# Editing a minibinder against a clostridial Spo0A homolog

Our target was the stage 0 sporulation protein A homolog from Clostridia, possibly just one domain of it.

Target sequence: MGVKKGEVLVVDDQLGVRALLSMALKDRGFSVETATNGQEGVDKIKEINSDLVIMDVKMPVKDGVEALYEMKNLYPNTHIIMMTAYSEGYTVEAIKKGGADKFIIKPFDIEYLMNYVDNVFAQKG

Starting minibinder: SRERRIIKALAEVIVSRVEEVFPDPDLIRLAKRYLRRAVEEGSPSFIRIARDVLKEEFGQSDEGVERILREAERLASQ

Co-folded model of the target and the binder:
């Protein structure tokens, strides 16, 4: 319980998604920081240098694809999982060109995502 | 058990707060599924995690969180 497995940054403009993912990640033993848009996400990763980011594509201010490019330019080794409402060719191609490590279509399987995150941190050990 | 009833009541309060702020049916369904599983597991850490998330994401003060916890306890004792 008291040992943190790693730090995850969750970037999503929907309070419900941030709350749900934060609860699930903390239940798995991770430290969690959250951001409400792409710009806040970029600012936070500069501050906390998270090893893993879960980020929504469509957000106000700075969308997730823009933030992905910036984060990967600054921190090429950060593992970034992108979430999108629907798989569309253009968006998926932009995510792949941005260097995302994984993408997930919403609505998603919470347990699948948590298991994936566990595996990422287990491999970093 | 009494703790499991409190966890269940708290989960219901949290779902209600999510619905109030963001009434997305798919998100609500996902939240309910996750919280039901958490209730079945009966994890003592759930209450601590819920307190953290209520403050961090829902903007609750310490006093607000305690009020929500008392509400959950009252519902659990019915």
């Amino acid at each position: 319980m008291g040992v943190k497995k790693g730090e995850v940054l969750v970037v999503d403009d929907q309070l419900g998604v941030r709350a749900l993912l934060s609860m699930a990640l903390k239940d798995r033993g991770f430290s969690v920081e959250t951001a409400t848009n792409g710009q806040e996400g970029v600012d936070k990763i500069k501050e906390i240098n998270s090893d893993l980011v879960i980020m929504d594509v469509k957000m106000p201010v700075k969308d997730g694809v823009e933030a992905l490019y910036e984060m990967k330019n600054l921190y090429p080794n950060t593992h970034i999982i992108m979430m999108t409402a629907y798989s569309e060719g253009y968006t998926v191609e932009a995510i792949k060109k941005g260097g995302a490590d994984k993408f997930i279509i919403k609505p998603f399987d919470i347990e699948y995502l948590m298991n994936y995150v566990d595996n990422v941190f287990a491999q970093k050990g | 058990s009494r703790e499991r009833r409190i966890i269940k009541a708290l989960a219901e309060v949290i779902v209600s707060r999510v619905e109030e702020v963001f009434p997305d049916p798919d998100l609500i369904r996902l939240a309910k599924r996750y919280l039901r599983r958490a209730v079945e597991e009966g994890s003592p850490s759930f209450i601590r995690i819920a307190r953290d998330v209520l403050k961090e994401e829902f903007g609750q003060s310490d006093e607000g969180v305690e009020r929500i916890l008392r509400e959950a306890e009252r519902l659990a004792s019915q």

Every structure and binding effect here was computed, and none was measured.

## 1. Asp24→Arg/Asp52→Glu

Here's the takeaway for Asp24→Arg/Asp52→Glu: predicted binding deteriorated sharply. The binder's loop residue Asp24 had only grazed target Gln14, and Asp52, in its third helix, had only grazed target Lys26. The variant could not be placed reliably on the target. Such faint contacts did not explain so large a loss, and we kept the starting sequence.

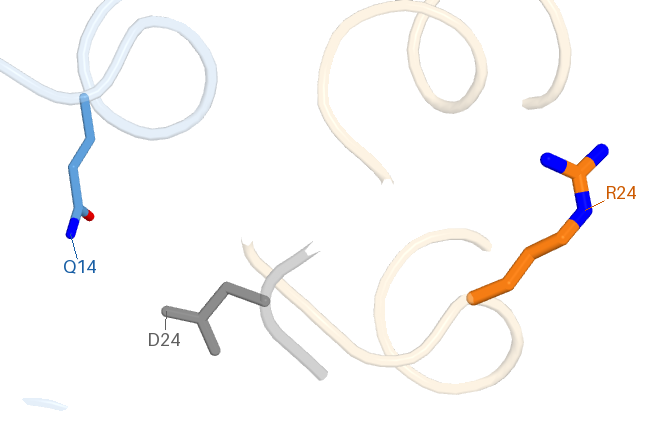
Asp24→Arg near target Gln14, with the variant laid onto the earlier pose, the old side chain gray, the new one orange and target residues blue. In every panel, a dashed line is a polar contact in that particular model; a bond that most other predictions lack is treated as absent in the text.

## 2. Ala31→Tyr/Gly64→Glu

One would expect the Ala31→Tyr/Gly64→Glu variant to bind more tightly than the parent sequence. In the binder's second helix, little Ala31 had touched only target Leu20. Tyrosine reached the target's Gly16, Leu20 and Met23, and hydrogen-bonded to the backbone of Gly16 and Leu20. Binder Phe22 also picked up target Leu15.

Position 64, in the fourth helix, made no lasting contact either way. Filling space at 31 was a plausible explanation, though glutamate might also have steadied its helix. Both edits went forward.

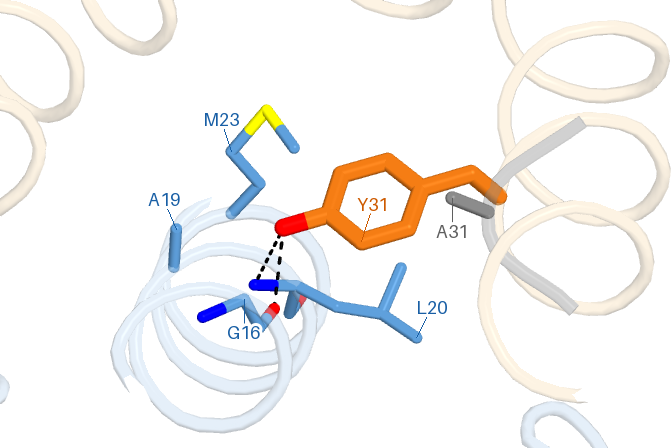
Ala31→Tyr beside target Gly16, Ala19, Leu20 and Met23.

## 3. Tyr31→His/Glu56→Phe

The Tyr31→His/Glu56→Phe variant probably bound far worse, going by the prediction. No dependable bound arrangement emerged. Histidine put a smaller, more polar ring against a largely nonpolar patch, while phenylalanine removed the charge that had paired the binder's third helix with target Lys26. Either could have hurt, and neither was kept.

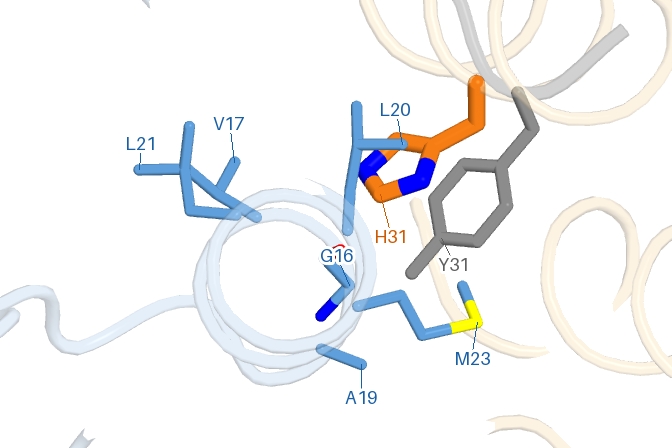
Tyr31→His, laid onto the earlier pose, among target Gly16, Val17, Ala19, Leu20, Leu21 and Met23.

## 4. Ile49→Gln

In the model, the Ile49→Gln variant looked like a far worse binder than the parent sequence. Ile49, in the binder's third helix, had rested against the target's Met23, Lys26 and Asp27. With glutamine, the model found no convincing way to dock the binder. This edit came alone, suggesting that a flexible, polar side chain was a poor substitute for a compact, greasy one here. Isoleucine stayed.

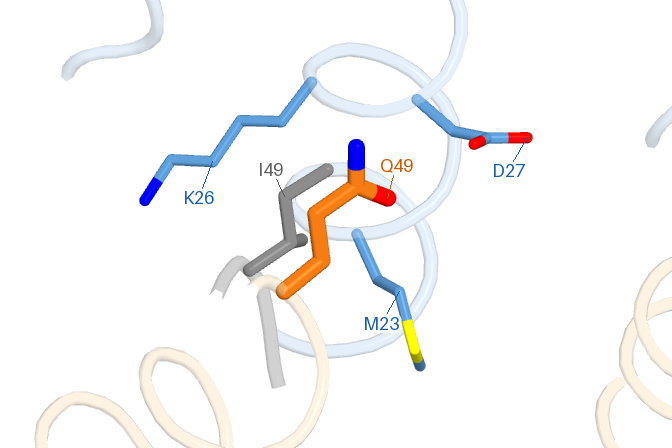
Ile49→Gln beside target Met23, Lys26 and Asp27.

## 5. Glu41→Arg

A note on Glu41→Arg: predicted binding went up. Glu41, in the binder's second helix, had held a negative charge close to the target's equally negative Asp27. Arginine formed a salt bridge with that same residue. Turning repulsion into attraction was the likely reason for the gain, and we carried Arg41 forward.

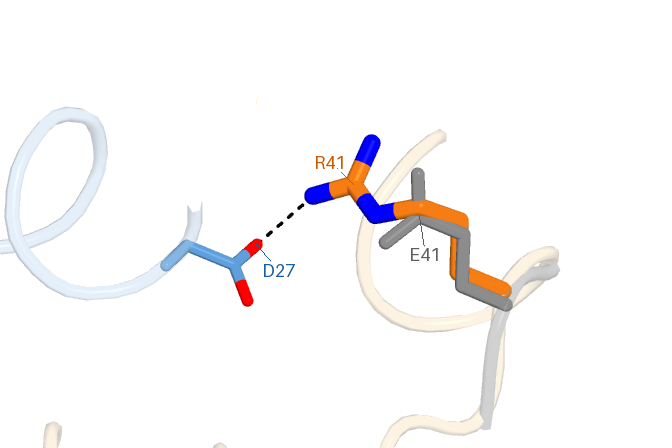
Glu41→Arg facing target Asp27.

## 6. Phe22→Met

The takeaway for Phe22→Met was that computed binding improved. From the loop after the binder's first helix, phenylalanine had touched target Leu15 and Gly16. Methionine kept Leu15 and traded Gly16 for Gln14. Perhaps a flexible chain followed this edge of the target better than a rigid ring, though the contacts alone did not settle it. Met22 joined the parent sequence.

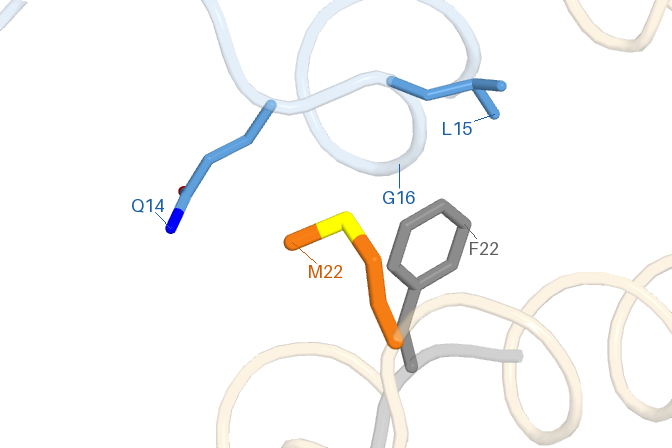
Phe22→Met near target Gln14, Leu15 and Gly16.

## 7. Ile49→Arg/Glu57→Ser

We would expect the Ile49→Arg/Glu57→Ser variant to bind far more weakly than the parent sequence. Binder Arg49 made a salt bridge to target Asp27 and a hydrogen bond to the backbone of target Lys26, but let go of Met23. Further along the third helix, serine retained only target Ala19, giving up glutamate's salt bridge to target Arg18 and hydrogen bond to target Thr34.

Elsewhere, binder Ile14 left target Met23, binder Val53 left target Ala19, and binder Arg41 replaced Arg37 as the partner of target Glu111. The new polar contacts apparently could not cover the losses, and we dropped both edits.

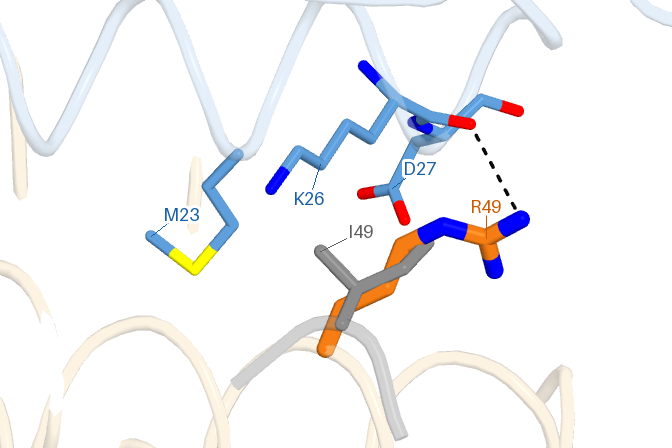
Ile49→Arg beside target Met23, Lys26 and Asp27.

## 8. Tyr31→Ile/Phe46→Lys

The Tyr31→Ile/Phe46→Lys variant was predicted to bind worse. Binder Ile31 still met target Gly16 and Leu20, but lost Met23 and the backbone hydrogen bonds. In the third helix, position 46 swapped contact with target Met23 for a salt bridge to target Asp27.

Binder Leu35 now reached Met23, while the links from binder Tyr34 to target Asp27 and from binder Arg37 to target Glu111 disappeared. Taking a ring off the methionine may have been costly, but the edits were not separated. The parent sequence stood.

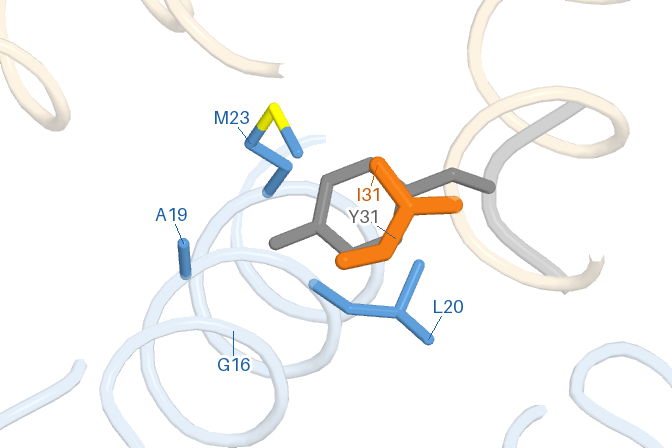
Tyr31→Ile beside target Gly16, Ala19, Leu20 and Met23.

## 9. Asp26→Glu

The Asp26→Glu variant looked like neither a better nor a worse binder in the prediction. Both side chains, early in the binder's second helix, leaned against target Pro107. The extra carbon brought the same charge and no new partner, so we kept aspartate.

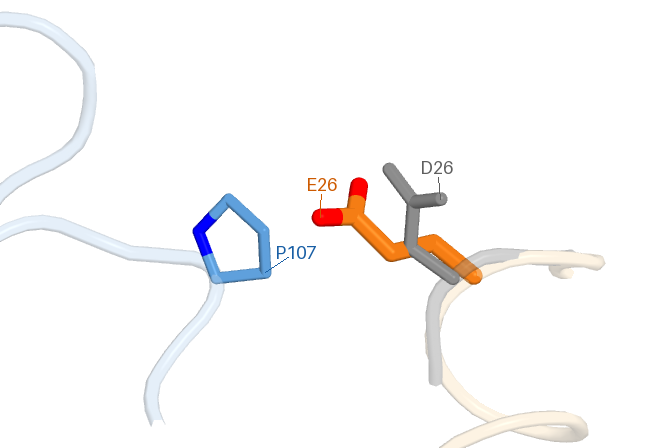
Asp26→Glu next to target Pro107.

## 10. Tyr31→Leu/Ala38→Val

For Tyr31→Leu/Ala38→Val, note that modelled binding went up. Binder Leu31 touched only target Leu20, without tyrosine's hydrogen bonds, and position 38, in the same helix, had no steady target contact before or after. Binder Leu35 gained target Met23, while binder Leu30 lost target Leu20 and binder Glu57 lost target Ala19.

These contacts did not readily explain the gain. Leucine suits a helix better than isoleucine, and valine might have helped the binder's own core. Evidently the tyrosine's hydrogen bonds were dispensable, and both edits went forward.

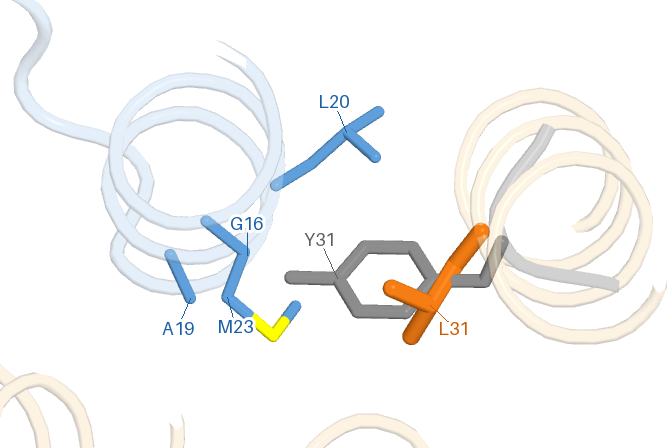
Tyr31→Leu beside target Gly16, Ala19, Leu20 and Met23.

## 11. Leu30→Tyr/Arg37→Lys

Here's the takeaway for Leu30→Tyr/Arg37→Lys: predicted binding deteriorated. Both edits lay in the binder's second helix. Leu30 had brushed the target's Leu20, Pro107 and Phe108, and tyrosine settled against Pro107. Arg37 had formed a salt bridge with target Glu111, which the shorter lysine scarcely reached. Losing that pairing may have mattered, though the tyrosine could not be cleared. We kept neither edit.

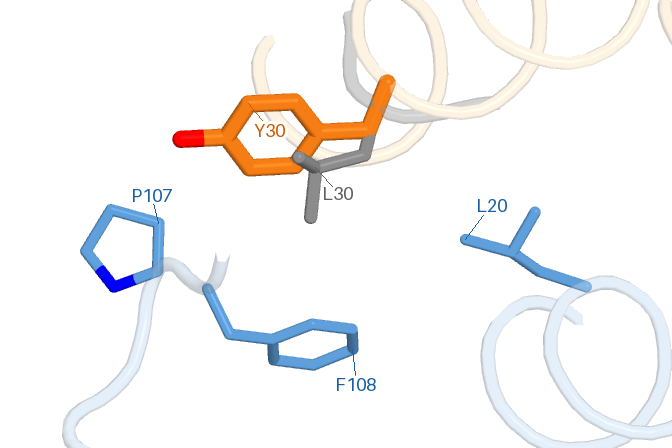
Leu30→Tyr near target Leu20, Pro107 and Phe108.

## 12. Asp26→Glu

One would expect Asp26→Glu, now made in the updated parent sequence, to leave binding about as tight. This time the binder's aspartate had no steady partner, and glutamate just skimmed target Pro107. The position seemed too peripheral for length to matter, and aspartate stayed.

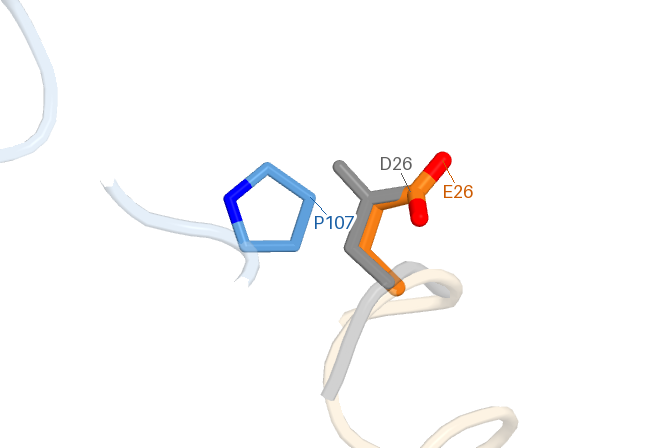
Asp26→Glu near target Pro107.

## 13. Ile49→Met/Glu56→His

By the model's account, the Ile49→Met/Glu56→His variant probably bound far worse. Binder Met49 stayed against target Lys26 and Asp27 but lost Met23. Binder His56 made no lasting contact, so the salt bridge to target Lys26 went too.

Methionine is hydrophobic, so isoleucine's branched shape might also have mattered at 49. With the charge at 56 removed at the same time, we could not tell. Both edits were discarded.

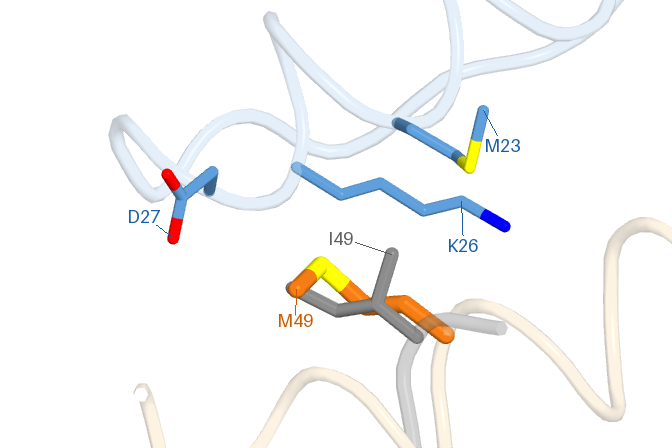
Ile49→Met beside target Met23, Lys26 and Asp27.

## 14. Leu27→Phe/Ser43→Asn

The Leu27→Phe/Ser43→Asn variant looked like a better binder than the parent sequence in the computation. In the binder's second helix, Phe27 kept leucine's contacts with target Gly16 and Val17 and extended to Leu20. Glycine has no side chain, which plausibly left room for a broad ring.

In the loop after that helix, Asn43 lost serine's faint touch on target Asp27. Binder Met22 gained target Gly16 and binder Leu30 regained target Leu20, although binder Tyr34 lost a hydrogen bond to the backbone of target Met23. Fuller nonpolar coverage may explain the result, and we carried both edits forward.

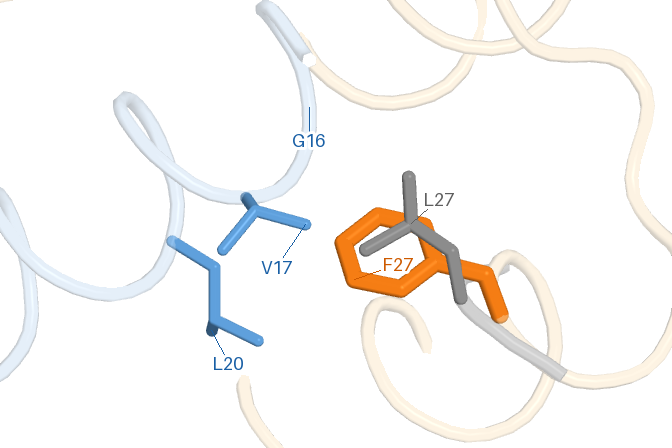
Leu27→Phe against target Gly16, Val17 and Leu20.

## 15. Tyr34→Phe

A note on Tyr34→Phe: predicted binding stayed put. In the binder's second helix, either ring lay against the target's Leu20, Ala24 and Ile110, and phenylalanine added Met23. The ring therefore seemed to do the work, with the hydroxyl optional. We retained tyrosine.

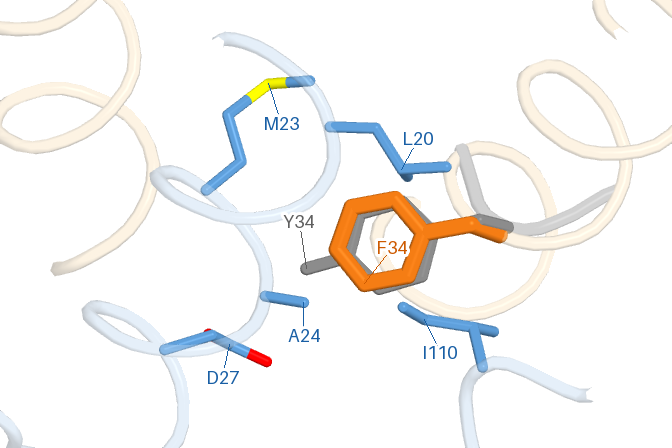
Tyr34→Phe among target Leu20, Met23, Ala24, Asp27 and Ile110.

## 16. Phe27→Ile/Leu35→Tyr

The takeaway for Phe27→Ile/Leu35→Tyr was that computed binding deteriorated. Binder Ile27 no longer reached target Leu20, and binder Met22 slipped off target Gly16. Tyr35, also in the second helix, simply kept leucine's contact with target Met23.

New hydrogen bonds, from binder Asp24 to target Gln14 and binder Asn43 to target Asp27, apparently did not compensate. The result fitted a preference for a ring at 27 without isolating it, and the parent sequence stood.

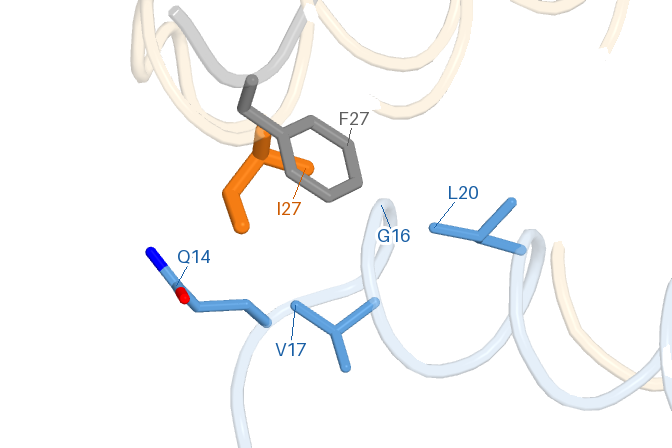
Phe27→Ile near target Gln14, Gly16, Val17 and Leu20.

## 17. Val21→Glu/Leu30→Phe

We would expect the Val21→Glu/Leu30→Phe variant to bind about as tightly as the parent sequence. In the binder's first loop, glutamate all but lost valine's contact with target Leu15. Binder Phe30 kept target Leu20 and added Phe108. A nonpolar loss and a nonpolar gain may have cancelled, or neither mattered much. We adopted neither edit.

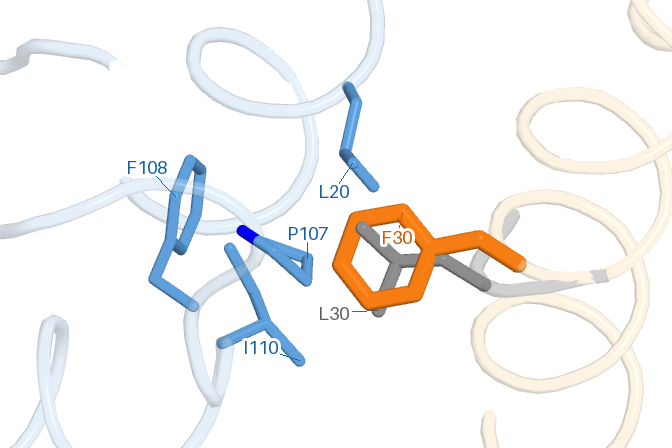
Leu30→Phe near target Leu20, Pro107, Phe108 and Ile110.

## 18. Glu56→Asp

The Glu56→Asp variant was predicted to bind about equally well. The binder's shorter aspartate still formed the salt bridge with target Lys26, suggesting that charge mattered more than length here. Glutamate remained.

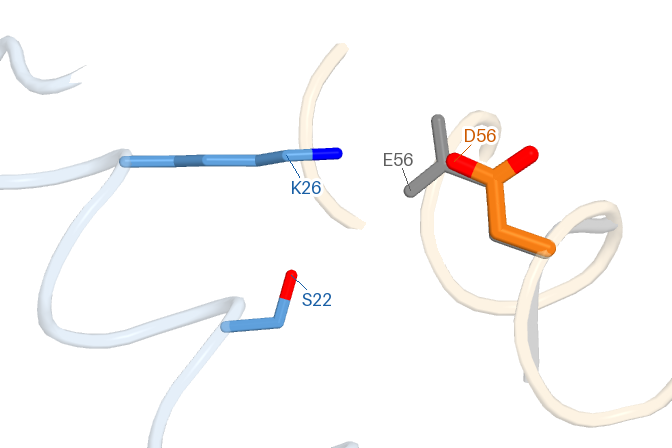
Glu56→Asp near target Ser22 and Lys26.

## What this target wanted

The best design was variant 14, with a confidently modelled interface and far better predicted binding than the start. It carried Phe22→Met/Leu27→Phe/Ala31→Leu/Ala38→Val/Glu41→Arg/Ser43→Asn/Gly64→Glu.

Final sequence: SRERRIIKALAEVIVSRVEEVMPDPDFIRLLKRYLRRVVERGNPSFIRIARDVLKEEFGQSDEEVERILREAERLASQ

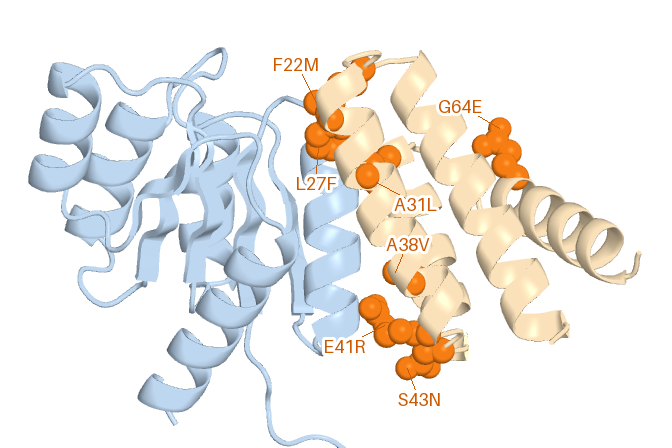
The final complex, with the target pale blue, the binder pale orange and side chains that differ from the start as orange spheres.

The predictions favored nonpolar coverage of the target helix running from Leu15 to Asp27. Binder Val18, Val21, Met22, Phe27 and Phe58 covered its beginning. Binder Phe27, Leu30, Leu31 and Tyr34 surrounded target Leu20, with either tyrosine or phenylalanine acceptable at 34. Binder Ile14, Leu35, Phe46, Ile49 and Val53 surrounded target Met23.

Around that patch, the predictions favored complementary charges: binder Arg41 for target Asp27, either acidic residue at binder position 56 for target Lys26, and binder Glu57 for target Arg18, with a hydrogen bond to target Thr34.

They argued against an acidic side chain at binder position 41 and, most sharply, against replacing Ile49, since every variant that did so fared far worse. So did those removing the negative charge at 56 or 57, though always alongside another edit. Extra hydrogen bonds or salt bridges were no sure route to tighter predicted binding, particularly when they came at the expense of covering target Met23.